The target is a bacterial BolA family transcriptional regulator.

Target sequence: MNANDIKSILTSVFNPSQIEVVDDSGRHKRHKEAKTHGGGHYSVRIVSEMFAGKTLIERHQMIYQALVMPRPEIHALSIVARIEKEI

Starting binder sequence: MSEEEEVAAALLNVIMEYVYGDFDEDEKEKLFRRALKFLRKRYGDEFSDEELEKALRKLLKELEETPGFNLDNVDPEELIEDFRITARRVKEEQ

All structures and outcomes here were predicted by computer, and none was checked by experiment.

G21Q was evaluated for its effect on binding, and the predicted call was unfavorable. In the starting design, which served as the baseline, this loop glycine made a backbone hydrogen bond to target H75. Glutamine rested against H75 instead, and binder N13 stopped packing on target I79. The new contact apparently did not repay those losses.

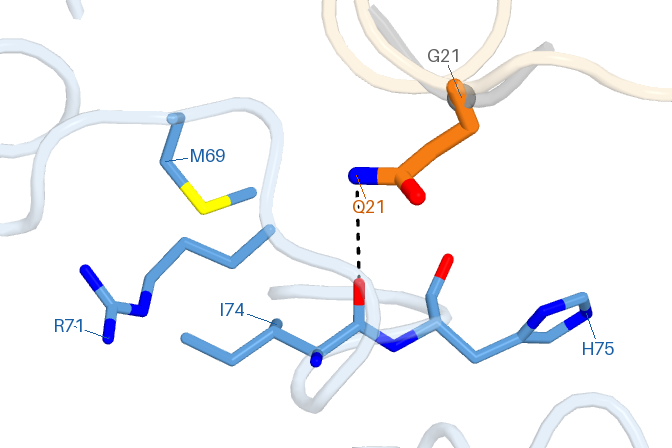
G21Q near target M69, R71, I74 and H75, with the old binder overlaid on the new pose, the old side chain gray, the new one orange and target residues blue. Dashes in these pictures mark polar contacts in a single prediction; some don't hold up in repeat predictions, and the text doesn't count them.

E17R was predicted to make the binder less potent than the baseline. The glutamate, in the first helix, had lain against target A76. With a longer, oppositely charged arginine there, the complex could not be modelled reliably, so no particular contact could be blamed.

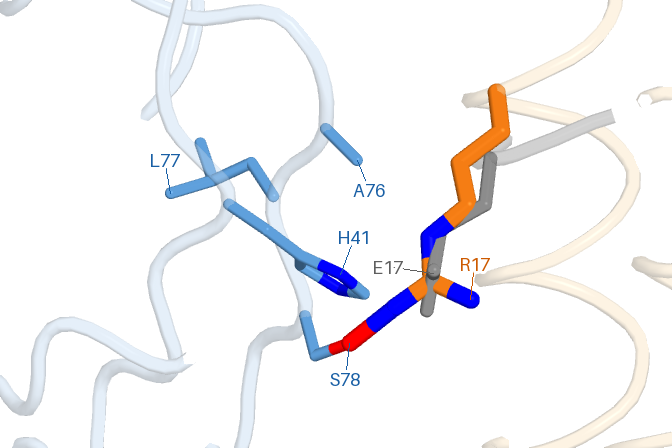
E17R with target H41, A76, L77 and S78.

In the model, E27S left the binder far less sticky. This second-helix glutamate sat near target E33, so removing its charge might have been expected to relieve repulsion. However, the mutant had no dependable docked structure, and the loss went unexplained.

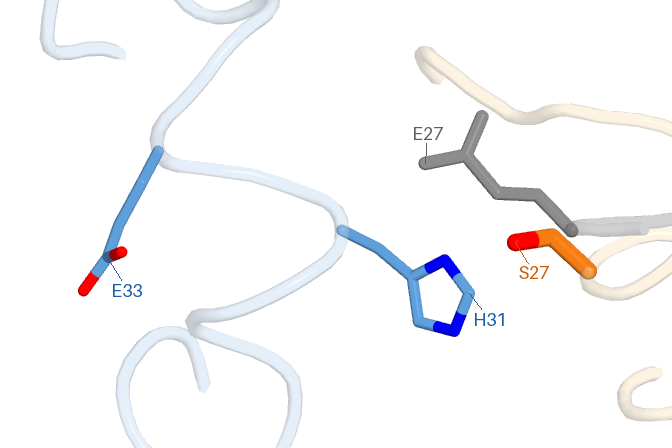
E27S beside target H31 and E33.

For F69W, the computed call on binding was neutral. The loop phenylalanine had packed against target I57 and Q61, and the larger tryptophan also reached H60 and Y64. Covering more surface brought no clear benefit, so F69 stayed.

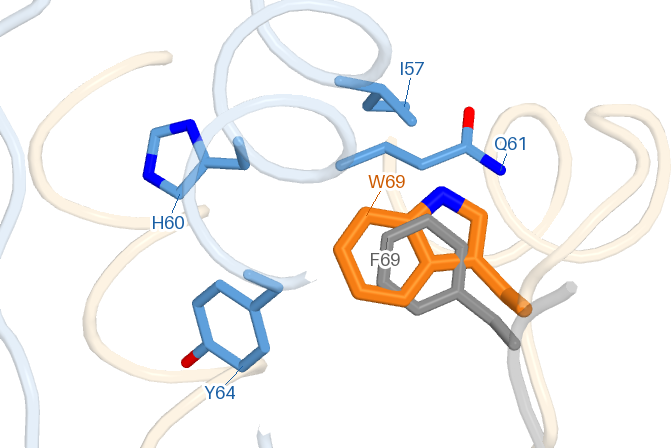
F69W with target I57, H60, Q61 and Y64.

A9E was predicted to make the binder far more potent. Alanine, in the first helix, had touched only target L56. Glutamate kept that contact, reached target V80 and formed a salt bridge with target R82, while binder M1 settled against target L56, R82 and E86. The gain plausibly came from a side chain long enough to cross a hydrophobic patch and meet a positive charge. This mutant became the baseline.

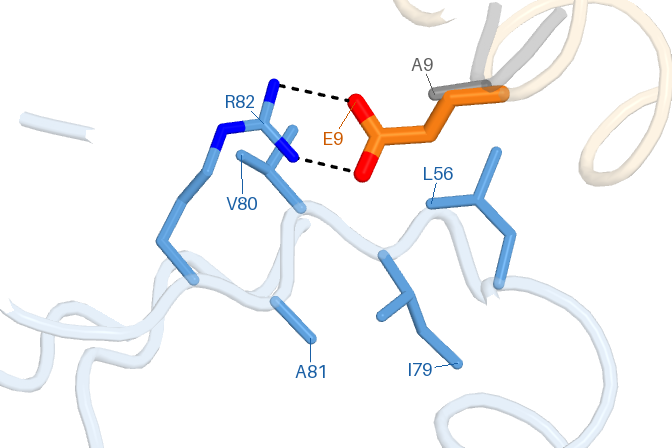
A9E among target L56, I79, V80, A81 and R82.

F69I made the modelled binder stickier. Isoleucine kept the contact with target Q61 but gave up target I57, as did binder T66. Those losses did not explain the improvement, although together with the tryptophan result they suggested that a large ring was unnecessary here. F69I was carried forward alongside A9E.

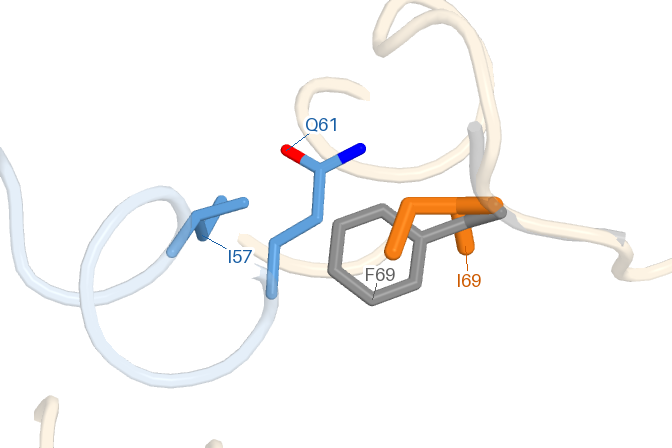
F69I next to target I57 and Q61.

When L63E was evaluated, the predicted effect on binding was strongly unfavorable. This third-helix position still met target I57, and binder L59 and T66 now leaned on that residue too. Elsewhere, binder M1 lost target E86, binder E9 lost target L56, and binder N13 lost a hydrogen bond to target H60. Pressing a carboxylate against a hydrophobic side chain probably carried a cost for shedding its water.

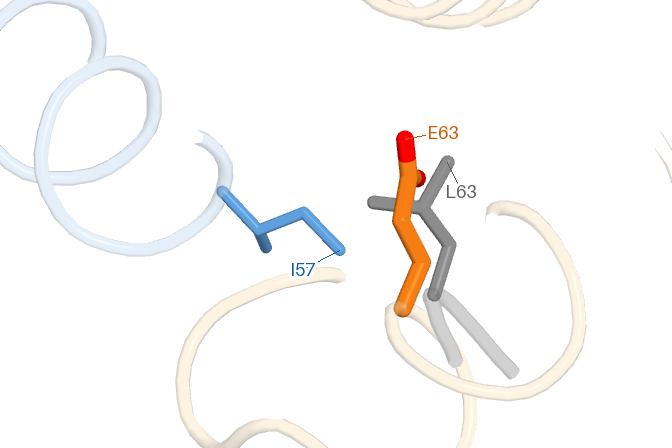
L63E beside target I57.

E17Q was expected to bind more potently than the baseline. By then, E17 was packing against target L77, and glutamine hydrogen-bonded to that residue's backbone instead. An amide can donate a hydrogen bond as well as accept one, which may have suited this strand, and it lacks the length and charge of the arginine tried earlier. Binder E9 also gained packing on target H60 and hydrogen bonds to H60 and the target A81 backbone, while binder N13 gave up its bond to H60. E17Q joined the baseline.

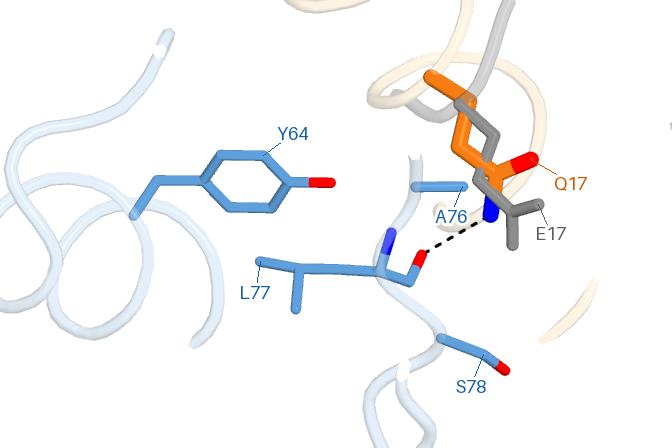
E17Q with target Y64, A76, L77 and S78.

With L63V, predicted stickiness hardly changed. Valine sat against target I57 as leucine had. Given the glutamate result, hydrophobic character seemed to matter more than exact size here. The baseline kept leucine.

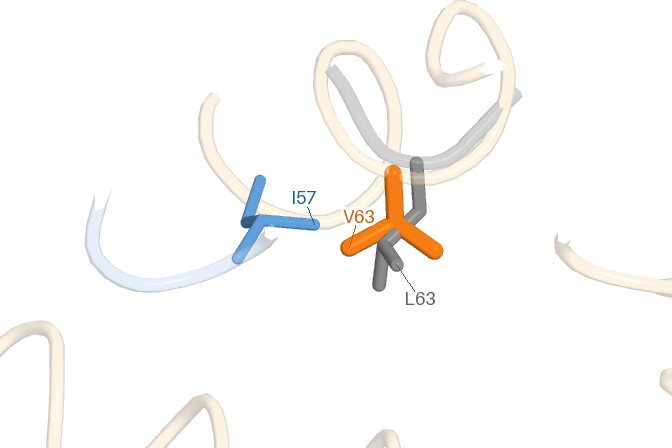
L63V beside target I57.

K41R drew a neutral call for predicted binding. Neither side chain at this second-helix position engaged the target consistently, and the swap preserved the positive charge. It was not kept.

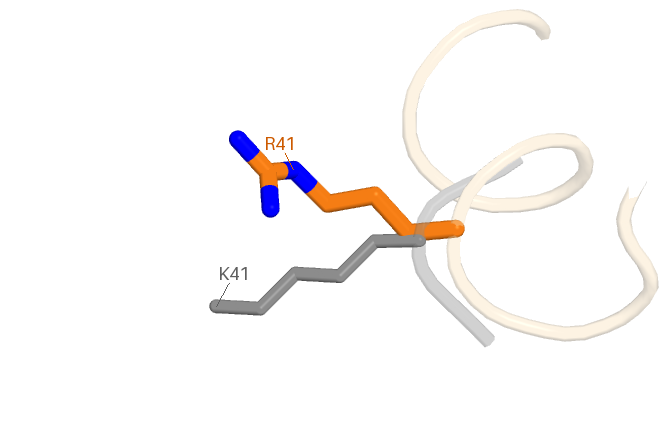
K41R, with no target residue near enough to be drawn.

E9Y was computed to be far less potent than the baseline. Tyrosine still packed on target L56, H60 and V80 and bonded to the A81 backbone, but the R82 salt bridge and the H60 hydrogen bond disappeared. Binder N13 regained its bond to H60, while binder M1, Y20 and E27 lost contacts with target L56, M69 and H37, respectively. Filling the space was apparently no substitute for the carboxylate.

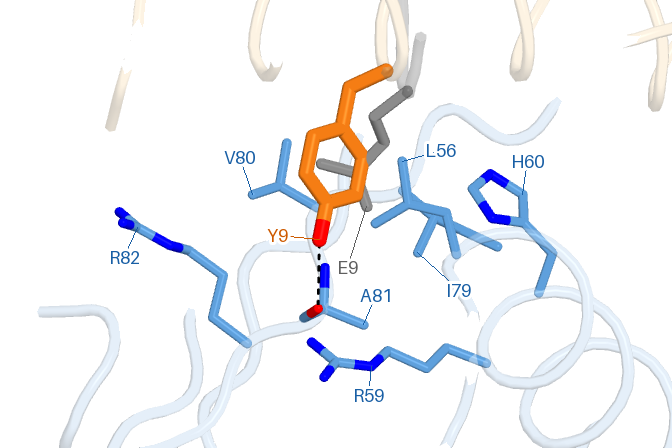
E9Y among target L56, R59, H60, I79, V80, A81 and R82.

G21L left the modelled binder about as sticky as before. In this baseline the glycine had no persistent target contact. Leucine reached target M69 and P70, while binder E27 lost its hydrogen bond to target H37. Those nonpolar neighbors may have suited leucine, but neither side chain tried here had improved on glycine, which stayed.

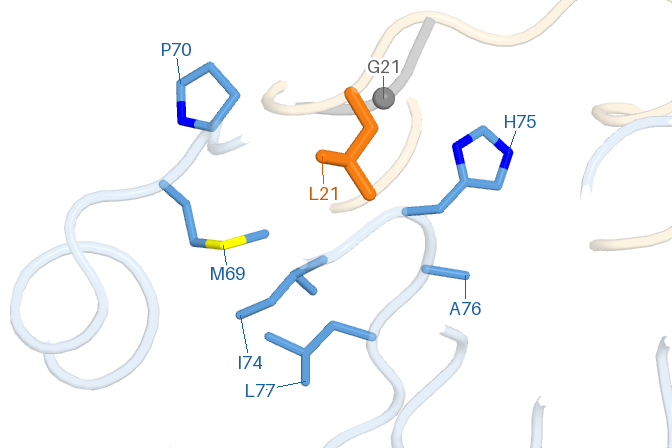
G21L near target M69, P70, I74, H75, A76 and L77.

The predicted verdict on D24N was neutral. This loop aspartate had been near target E33 in the starting design but no longer held any lasting contact, and asparagine made none either. Binder E27 again lost its bond to target H37. Removing the charge offered no evident advantage, so D24 remained.

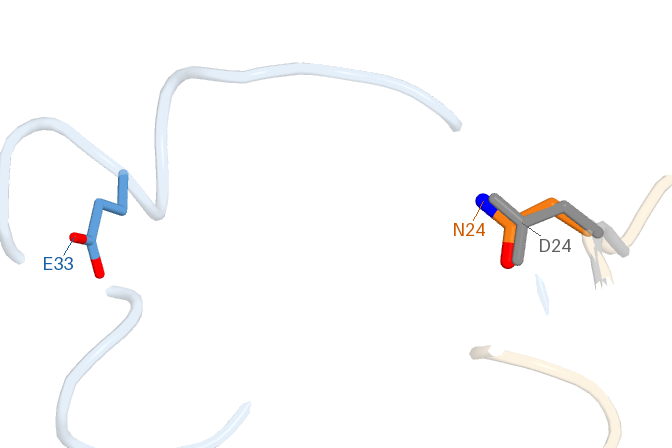
D24N near target E33.

D26E was predicted to be roughly as potent as the baseline and was not adopted. Neither acid at this second-helix position held on to the target. The bond between binder E27 and target H37 vanished once more, suggesting that it contributed little by itself.

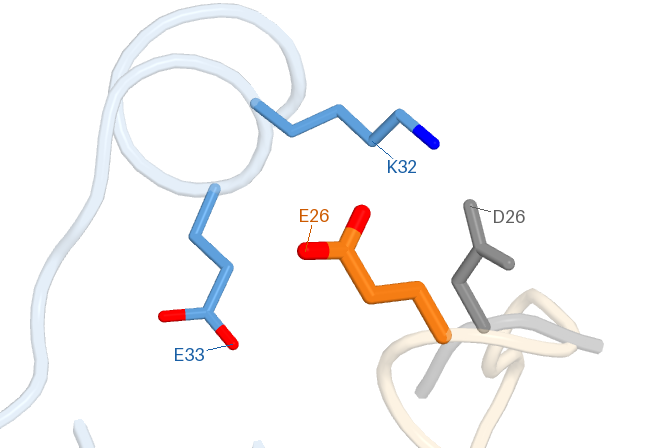
D26E near target K32 and E33.

In the prediction, E9D made the binder much less sticky. Aspartate kept the salt bridge to target R82 but, being one methylene shorter, lost the packing on target L56, H60 and V80 and the hydrogen bonds to H60 and A81. Binder M1 also came off L56. Together with the alanine and tyrosine results, this implied that the position needed both charge and reach.

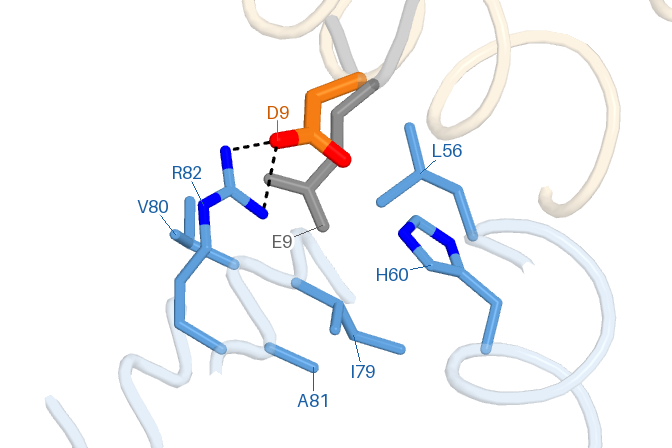
E9D among target L56, H60, I79, V80, A81 and R82.

N13Y received a strongly unfavorable call for predicted binding. This first-helix asparagine had packed on target S78 and hydrogen-bonded to the target I79 backbone. Tyrosine touched target L77 and S78 but lost that bond. Binder E9 also lost its hold on target H60, and binder M1 left target L56. The bulky ring probably disturbed the fit of the helix against the strand.

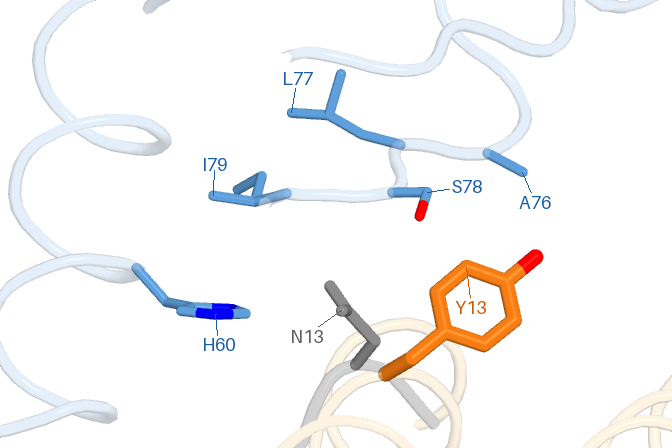
N13Y with target H60, A76, L77, S78 and I79.

The best design overall combined A9E, F69I and E17Q. It was predicted to bind far better than the starting design, and its interface was modelled with confidence.

Final binder sequence: MSEEEEVAEALLNVIMQYVYGDFDEDEKEKLFRRALKFLRKRYGDEFSDEELEKALRKLLKELEETPGINLDNVDPEELIEDFRITARRVKEEQ

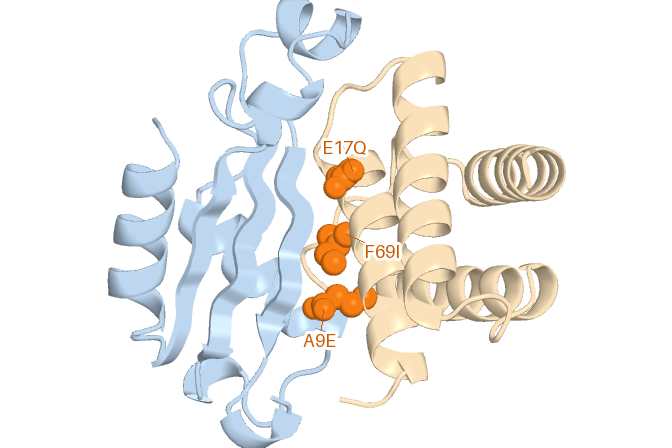
The final complex, with the target pale blue, the binder pale orange and the side chains changed from the start shown as orange spheres.

For this target, the predictions favored a first helix with well-fitted polar residues along the target strand from L77 to R82. Binder position 9 did best with glutamate, which reached target L56, H60, V80 and A81 while pairing with R82. Asparagine at binder position 13 and glutamine at 17 were favored, hydrogen-bonding to the backbones of target I79 and L77.

Nonpolar packing supplied much of the rest. Binder L12, M16 and Y20 covered target L56, I57, H60, Y64, M69 and P70, binder F23 lay on target H75 and A76, and binder M1 rested by target L56, R82 and E86, though none of these binder residues was varied. Binder position 63 suited leucine or valine against target I57, and 69 did better with isoleucine than phenylalanine beside target Q61. Glutamate was worth keeping at binder position 27, where it ended up hydrogen-bonded to target H37 and H75, although the reason it mattered remained uncertain.

On the binder, the predictions argued against shortening or neutralizing E9, tyrosine at 13, arginine at 17, glutamine at 21, serine at 27 and a negative charge at 63. Conservative swaps at 24, 26 and 41 made little difference, and extra contact from a larger side chain was not in itself enough to improve predicted binding.